The nanobody covers a patch on a bacterial cyclophilin-like domain-containing protein made up of a helix, the loop that follows it, a second nearby loop and both ends of the target chain. The surface mixes aliphatic and aromatic side chains with charged groups and exposed backbone.

Target sequence: MVSEMQIKFTSNGKTMQATLESNNAAKHFYQLLPLTLKVEDFANAEKIATLPEKLNLQGLPAGTDADAGDITYYAPWGNLALFYKQQSYANGLIKLGKITGDSQFFKSLGQADVTIEPL

Starting nanobody sequence: QVQLVESGGALVQPGGSLRLSCAASGFTRRSNAIRWYRQAPGKEREWVAGIAPLNGKTSYEDSVEGRFTISRDDARNTVYLQMNSLKPEDTAVYYCTKVEFYPESGDLTEYWGQGTQVTVSS

In silico complex, binder last:
Amino acid sequence: MVSEMQIKFTSNGKTMQATLESNNAAKHFYQLLPLTLKVEDFANAEKIATLPEKLNLQGLPAGTDADAGDITYYAPWGNLALFYKQQSYANGLIKLGKITGDSQFFKSLGQADVTIEPL
Amino acid sequence: QVQLVESGGALVQPGGSLRLSCAASGFTRRSNAIRWYRQAPGKEREWVAGIAPLNGKTSYEDSVEGRFTISRDDARNTVYLQMNSLKPEDTAVYYCTKVEFYPESGDLTEYWGQGTQVTVSS
């Protein structure tokens, strides 16, 4: 039994824990770990990184909003989207989970690769 | 039928080395996505090392980085954990695991081996 899917982000010596949702996309994402990804800033609101494969969206809503600290997946482009600002509802956006600490953690990413590991 | 079998655990002195093996069989998906966990007496299990299923990149828990190396032999369907500079706090039962997502049912299944004991003591 996997009771709660917990993960850790590491970049440039800094770490942050996160808890994943129990939906199919989050489960699929968890199975792909560990990952090391290059991130880039998008729209001064999120960091994005292409995933190595598209996630399973069966049973998920068409989209969602997002808050700072949210870990999401943008299905049309197949990328992880790590928010540090609020995002209004977007079709194709799927919530995977949320970091447990400072909601601005993702804003600091970009100098080094981001490593994502199961806990 | 999915099986993971660890071997190689032993009693060693501090500073010593061991190599653990994880033989995998029965997987219908990427069999090379193996993770190592360990559990010391009275403690929760902790993730130790893993190999990314798609690109083969390795990653390590902070306390073992630089001392432990995970590797695989795809021809033998086996994953190894080379443990160097062993310390008493590395004493634990070591498990290899695989997490497999089944998109047809939405199931996420975690497969575990039986474990192999590593003891670091003078």
């Amino acid at each position: 039994m996997v009771s709660e899917m917990q993960i850790k982000f590491t970049s440039n010596g800094k770490t942050m824990q996160a808890t994943l949702e129990s939906n199919n996309a989050a489960k699929h994402f968890y199975q792909l770990l560990p990952l090391t990804l290059k991130v880039e800033d998008f729209a001064n609101a999120e960091k994005i990184a292409t995933l190595p494969e598209k996630l399973n969206l069966q049973g998920l809503p068409a989209g969602t909003d997002a808050d700072a600290g949210d870990i999401t997946y943008y299905a049309p482009w197949g990328n992880l989207a790590l928010f540090y600002k609020q995002q209004s509802y977007a079709n194709g956006l799927i919530k995977l989970g949320k970091i447990t600490g400072d909601s601005q953690f993702f804003k600091s990413l970009g100098q080094a690769d981001v490593t994502i590991e199961p806990l | 039928q999915v099986q993971l079998v660890e071997s190689g655990g032993a009693l060693v002195q501090p500073g010593g080395s061991l190599r653990l093996s994880c033989a995998a069989s029965g997987f219908t998906r990427r069999s090379n996505a193996i993770r190592w966990y360990r559990q010391a007496p009275g403690k929760e299990r902790e993730w130790v090392a893993g190999i990314a299923p798609l690109n083969g990149k390795t990653s390590y828990e902070d306390s073992v980085e630089g001392r432990f190396t995970i590797s695989r032999d795809d021809a033998r369907n086996t994953v190894y954990l080379q443990m160097n500079s062993l310390k008493p706090e590395d004493t634990a039962v070591y498990y290899c695991t695989k997490v497999e997502f089944y998109p047809e049912s939405g199931d996420l299944t975690e497969y575990w081996g039986q474990g192999t004991q590593v003891t670091v003591s003078s």

Residues are numbered sequentially along each chain, not by an antibody scheme. The binder's CDR3 lies against the target helix (N24, K27, H28, Y30, Q31) and N-terminus (V2, M5). CDR1 reaches the backbone near the end of the helix, CDR2 meets target L32, P34, P52, E53 and E117, and framework residues Y37 and W47 cover the target's C-terminus.

All structures and outcomes here come from computational prediction, and none has been tested experimentally. Each step mutates the baseline, the best design up to that point.

## Step 1: R35W/E100Q

In CDR1, R35 hydrogen bonds to the backbone of target Y30 and L33 and rests against P118. In CDR3, E100 only grazes target Q31. With both mutations, computed binding goes up, and the pair enters the baseline.

W35 packs against target Y30, L33 and P118 and retains the hydrogen bond to L33. Q100 remains peripheral, while the backbone of binder F101 gains a hydrogen bond to target Q31. The indole plausibly suits this site by combining a broad nonpolar face with a hydrogen bond donor, though the effects of the two mutations cannot be separated.

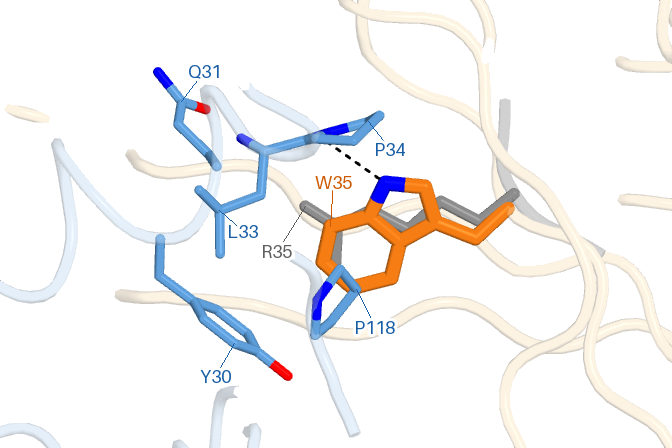
R35W is shown with the old side chain in gray, the new one in orange, and target Y30, Q31, L33, P34 and P118 in blue. Dashes in these pictures mark polar contacts in a single prediction; only those that persist from model to model count as bonds in the text.

## Step 2: L54G/V99P

L54 in CDR2 contacts target P52 and E53, and V99 in CDR3 contacts target Y30. The predicted effect is strongly negative, so the baseline stands.

No reliable binding pose emerges. Glycine removes a packing side chain, and proline restricts the backbone and removes its amide hydrogen; either or both could be responsible.

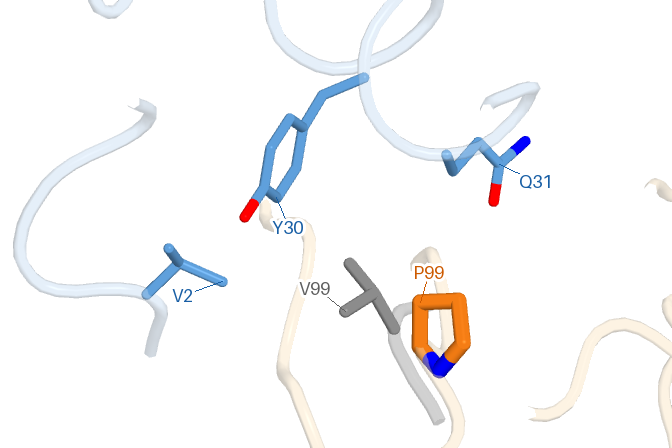
V99P is overlaid on the earlier pose, near target V2, Y30 and Q31.

## Step 3: G106D/E110Y

Both positions lie in CDR3, where the G106 backbone hydrogen bonds to target K27 and E110 leans on target V2. Computed binding goes down, and neither mutation is kept.

D106 preserves the backbone bond and adds a salt bridge to K27. Y110 trades V2 for packing and a hydrogen bond with target Y30, and binder K57 now touches target T36. These added contacts do not explain the decline, which may reflect the loss of the V2 contact or of glycine's flexibility.

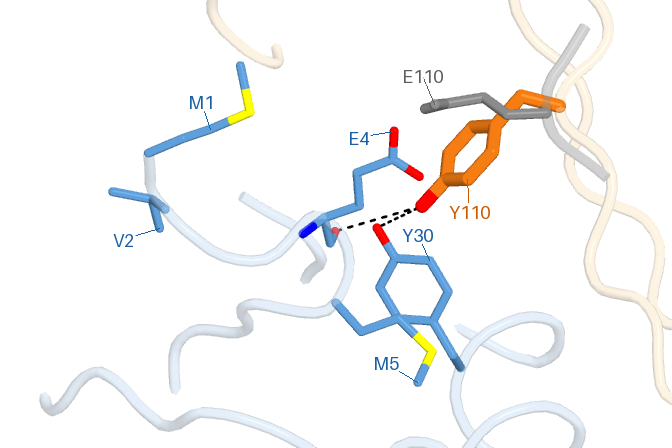
E110Y is shown with target M1, V2, E4, M5 and Y30.

## Step 4: L54W/L108F

Two leucines become aromatic: L54, beside target P52 and E53, and L108 in CDR3, nestled among target V2, M5, K27 and Y30. Computed binding goes down sharply, and the pair is dropped.

The variant cannot be placed on the target with confidence. Crowding is possible at either site, but this step alone cannot say which.

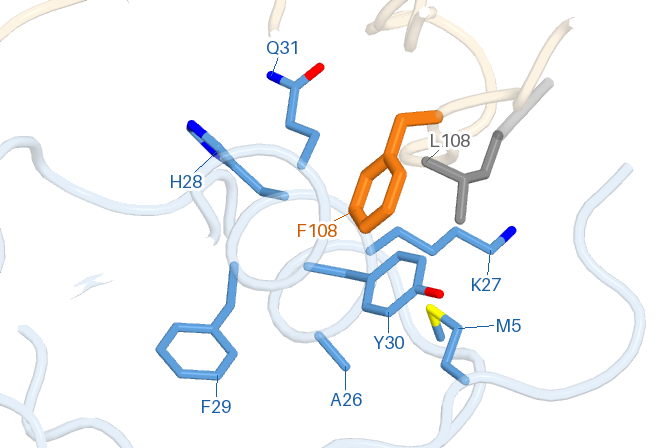
L108F is superposed on the earlier pose, with target residues including M5, K27 and Y30.

## Step 5: P53M

Binder P53, in CDR2, rests against target L32. Methionine here has a large negative predicted effect, and the baseline is unchanged.

There is no dependable pose to interpret. A long nonpolar side chain may settle poorly here or alter the shape of the loop.

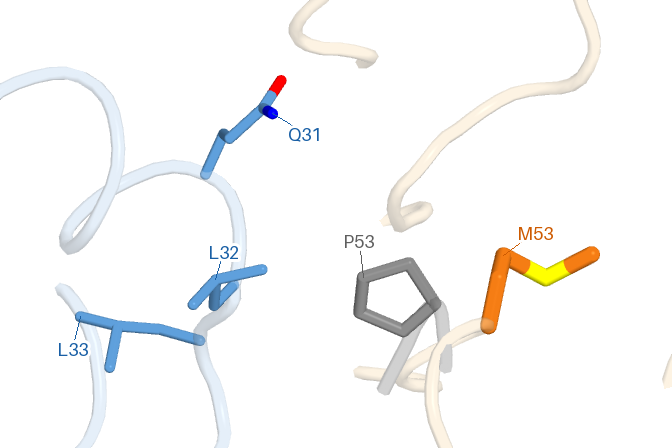
P53M is overlaid on the earlier pose, beside target Q31, L32 and L33.

## Step 6: L54R

This mutation alone replaces the leucine that touches target P52 and E53. Computed binding goes far down, so leucine stays.

Although arginine could in principle pair with target E53, no convincing complex is predicted. Its length or charge probably fits poorly in the space that leucine occupies.

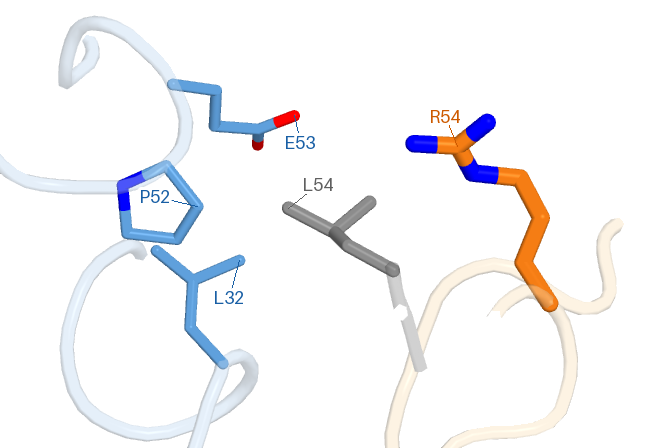
L54R is placed on the earlier pose, with target L32, P52 and E53.

## Step 7: L108F

L108, which contacts target V2, M5, K27 and Y30, now changes by itself. The predicted effect is strongly negative, and the mutation is discarded.

The pose is again uncertain. The space between the target's helix and N-terminus seems to fit leucine but not a larger, flat ring. L108F could therefore account for step 4 on its own, leaving the effect of L54W unknown.

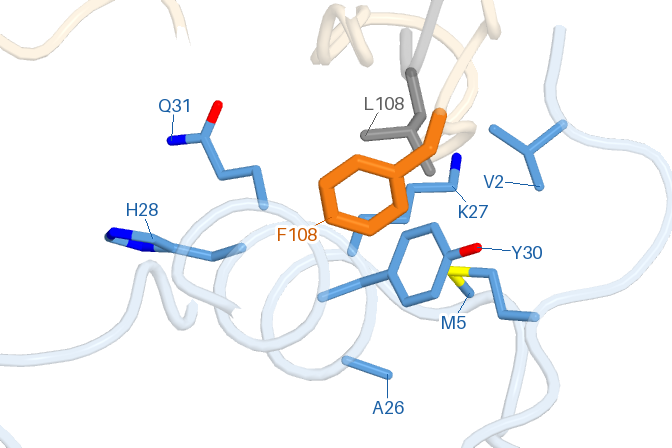
L108F is overlaid on the earlier pose, among target residues including V2, M5, K27 and Y30.

## Step 8: W35D

W35 covers target Y30, L33 and P118 and hydrogen bonds to the L33 backbone. With aspartate, computed binding goes down steeply, and tryptophan is retained.

The prediction gives no trustworthy arrangement. Aspartate is probably too small to cover this nonpolar patch, and its charged carboxylate cannot donate a hydrogen bond to a backbone carbonyl.

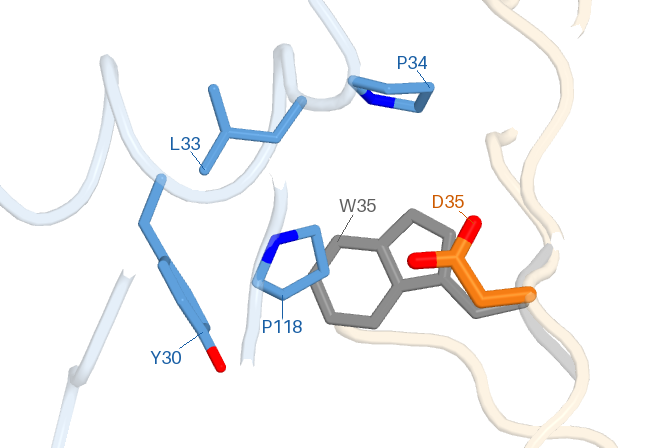
W35D is superposed on the earlier pose, with target Y30, L33, P34 and P118.

## Step 9: K57G

K57 in CDR2 makes only glancing contact with target P34. Removing its side chain has a positive predicted effect, and K57G joins the baseline.

G57 is just as marginal to P34, so the contacts do not explain the gain. Glycine may let CDR2 adopt a more favorable backbone conformation.

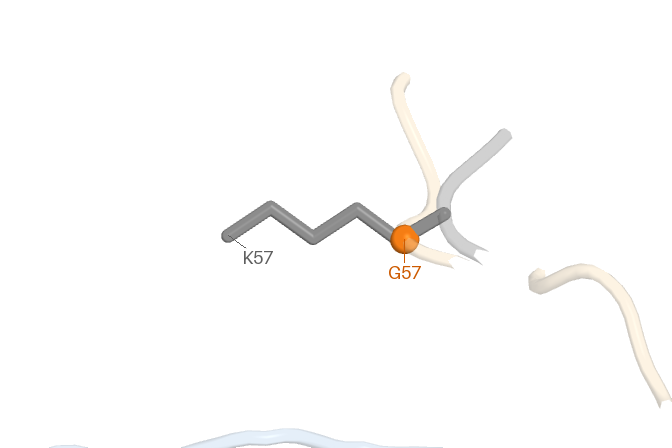
K57G is shown with no target residue near enough to be drawn.

## Step 10: P53K

The binder proline that lies against target L32 is now replaced by lysine. Computed binding goes up, and this variant becomes the baseline.

K53 forms no persistent contact with the target, leaving the reason unclear. Proline is evidently dispensable in this setting, and lysine may tolerate solvent exposure better than methionine. However, P53M is tested without K57G, so the background could also explain the difference.

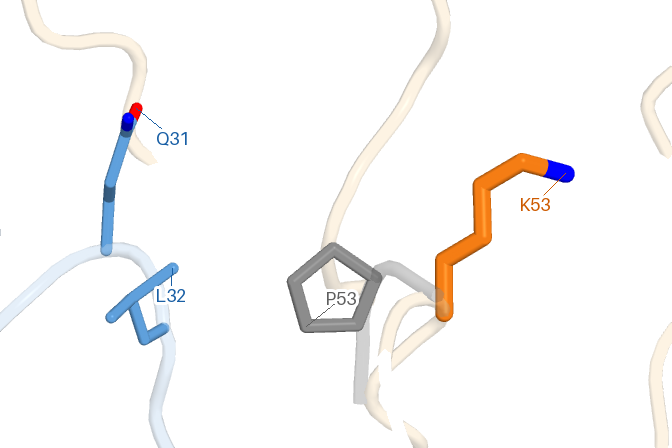
P53K is shown beside target Q31 and L32.

## Step 11: L54I/S59K

Within CDR2, L54 touches target P52 and E53, while S59 sits against target P34 and E117 and hydrogen bonds to the latter. The predicted effect is large and negative; both mutations are set aside.

No pose is well defined. Lysine may be too long to replace serine's close hydrogen bond despite its complementary charge, or isoleucine's branching near the backbone may disturb the loop.

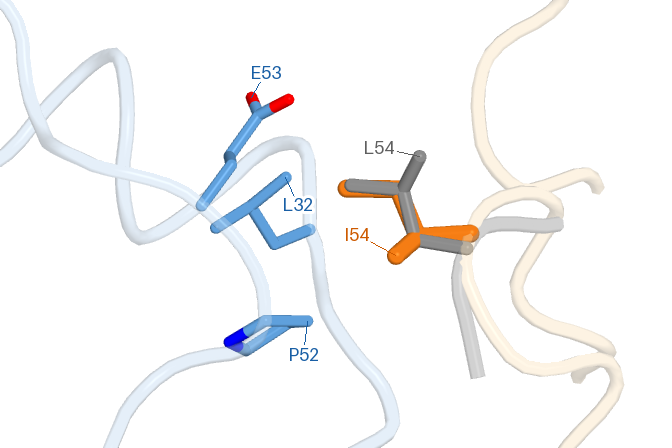
L54I is overlaid on the earlier pose, near target L32, P52 and E53.

## Step 12: G50L

G50, at the start of CDR2, just brushes target P34. Computed binding goes down greatly with leucine, and the baseline keeps glycine.

The binder's placement becomes unreliable. A position with little contact can still lack spare room, and a side chain here may collide with the target loop around P34.

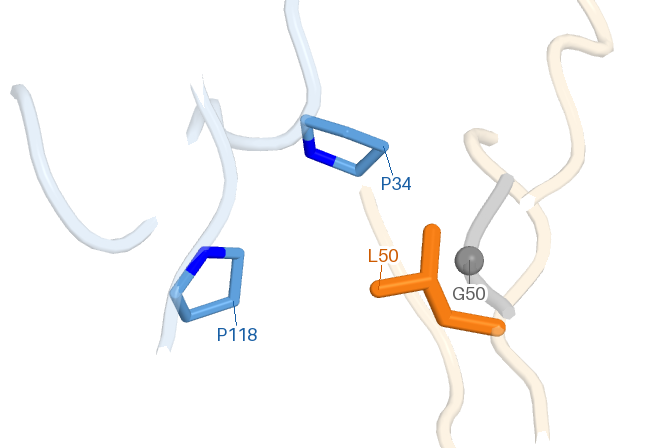
G50L is shown with target P34 and P118.

## Step 13: R29V

R29 in CDR1 has no lasting contact with the target. The predicted effect of valine is positive, and R29V is carried forward.

V29 does not engage the target either, but contacts shift elsewhere. Binder W47 gains packing with target L119, binder K53 forms a salt bridge with target E53, and binder L54 loses its contact with target P52. The benefit is presumably indirect, through a small change in loop shape or binder orientation.

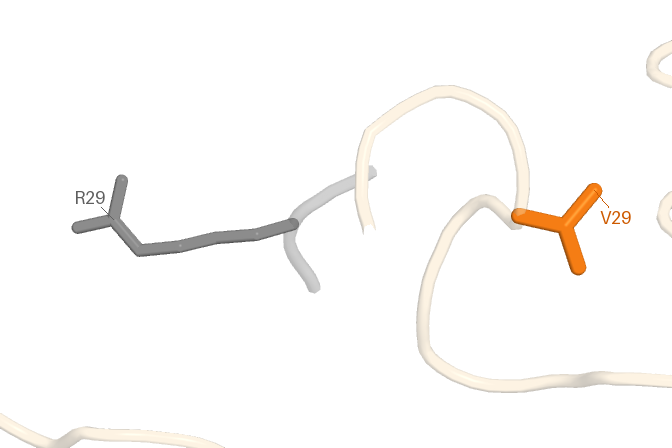
R29V is shown with the old binder overlaid on the new pose and no target residue close enough to draw.

## Step 14: W35V

Valine replaces the tryptophan that spans target Y30, L33 and P118 and bonds to the L33 backbone. Computed binding goes down sharply, so W35 remains.

No credible pose results. Taken with W35D, this suggests that nonpolar character alone is insufficient. The site seems to need reach and a hydrogen bond donor, which tryptophan and the starting arginine both supply.

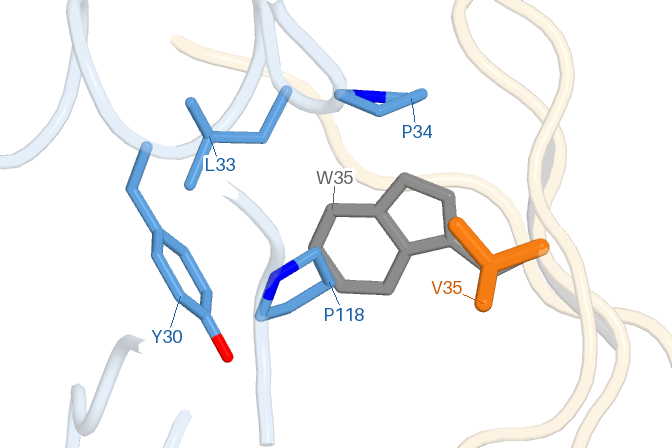
W35V is placed on the earlier pose, with target Y30, L33, P34 and P118.

## Step 15: T109M

T109 in CDR3 lightly touches target M1. Computed binding is essentially unchanged with methionine, and the baseline keeps threonine.

M109 finds no consistent partner on the target. Its extra nonpolar surface probably goes unused at this edge of the interface.

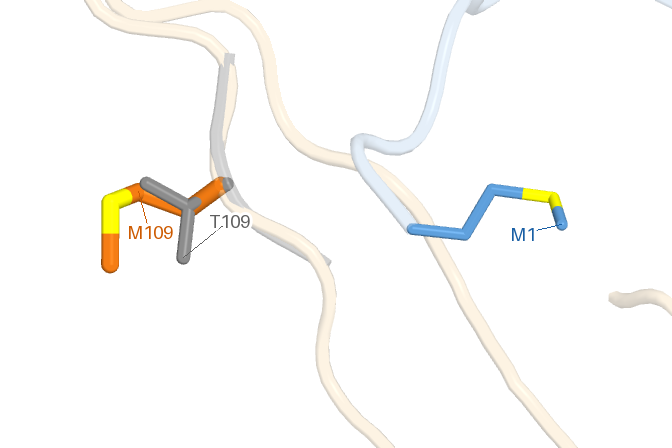
T109M is shown near target M1.

## Step 16: G50F

The glycine that skims target P34 now becomes phenylalanine. The predicted effect is strongly negative, and the mutation is not adopted.

As with leucine, the complex cannot be modelled confidently. Similar outcomes for an aliphatic and an aromatic side chain point to a lack of space.

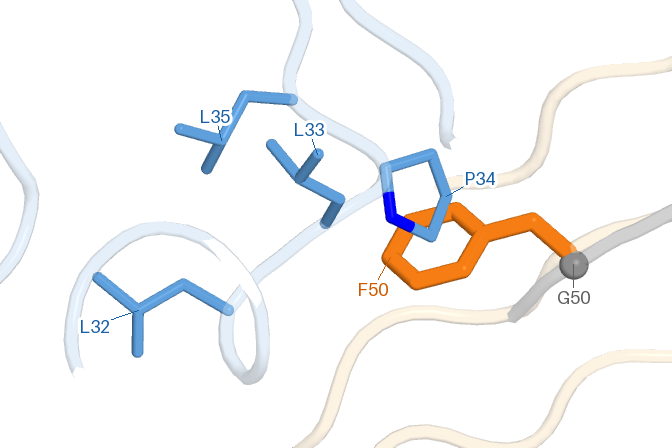
G50F is overlaid on the earlier pose, beside target L32, L33, P34 and L35.

## Step 17: A52W

A52 in CDR2 makes light contact with target L32 and P34. With tryptophan, computed binding goes far down, and alanine stays.

The variant has no reliable pose. Like position 50, this site probably lies too close to the target to accept a bulky side chain.

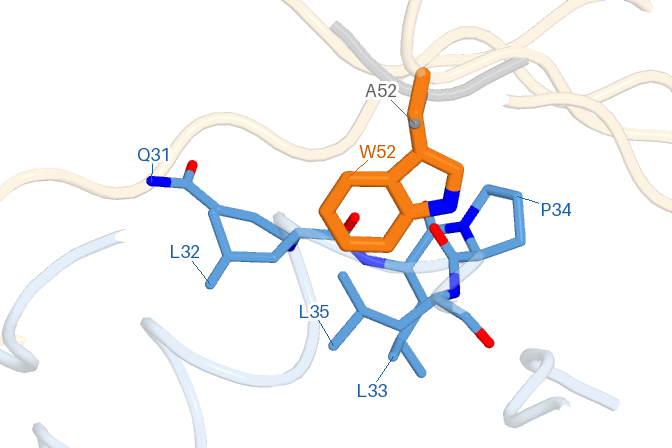
A52W is superposed on the earlier pose, with target Q31, L32, L33, P34 and L35.

## What the target wants from a binder

The best design in the series carries R29V/R35W/P53K/K57G/E100Q. Its computed binding is far above that of the start, and its interface is predicted with confidence.

Final nanobody sequence: QVQLVESGGALVQPGGSLRLSCAASGFTVRSNAIWWYRQAPGKEREWVAGIAKLNGGTSYEDSVEGRFTISRDDARNTVYLQMNSLKPEDTAVYYCTKVQFYPESGDLTEYWGQGTQVTVSS

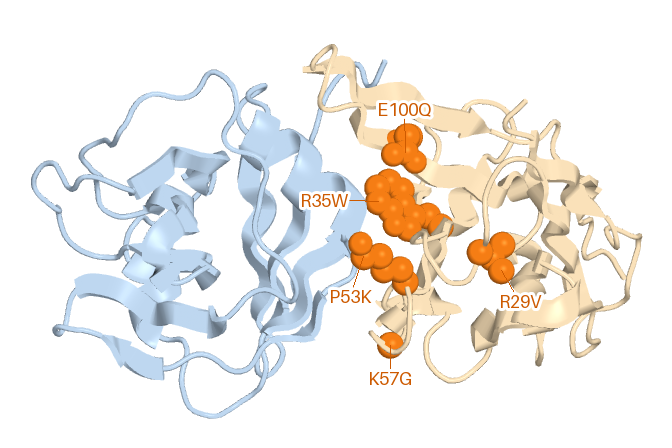
The final complex is shown with the target in pale blue, the binder in pale orange and the side chains that differ from the start as orange spheres.

The predictions favor a large side chain with a hydrogen bond donor at binder position 35, where tryptophan covers target Y30, L33 and P118. In CDR3, they favor leucine over phenylalanine at 108, between the target's helix and N-terminus. Binder V99, the aromatic F101 and the G106 backbone also engage the helix, and E110 touches target V2. At the target's C-terminus, binder Y37 and W47 supply aromatic packing, and the small, polar S59 hydrogen bonds to target E117. These supporting roles rest on modelled contacts, since none of those positions is mutated alone.

In CDR2, the predictions favor small residues at 50 and 52, glycine at 57, and lysine at 53, which ends up paired with target E53. Leucine is preferred to arginine at 54, although it is not a main contact in the final model. Away from the contact surface, valine is favored over arginine at 29.

The changes to avoid, by these predictions, are short side chains at binder position 35, bulk facing target L32 and P34, and a phenyl ring at binder position 108. An opposite charge nearby is not enough to justify a mutation, because even a variant with an added salt bridge can have lower computed binding.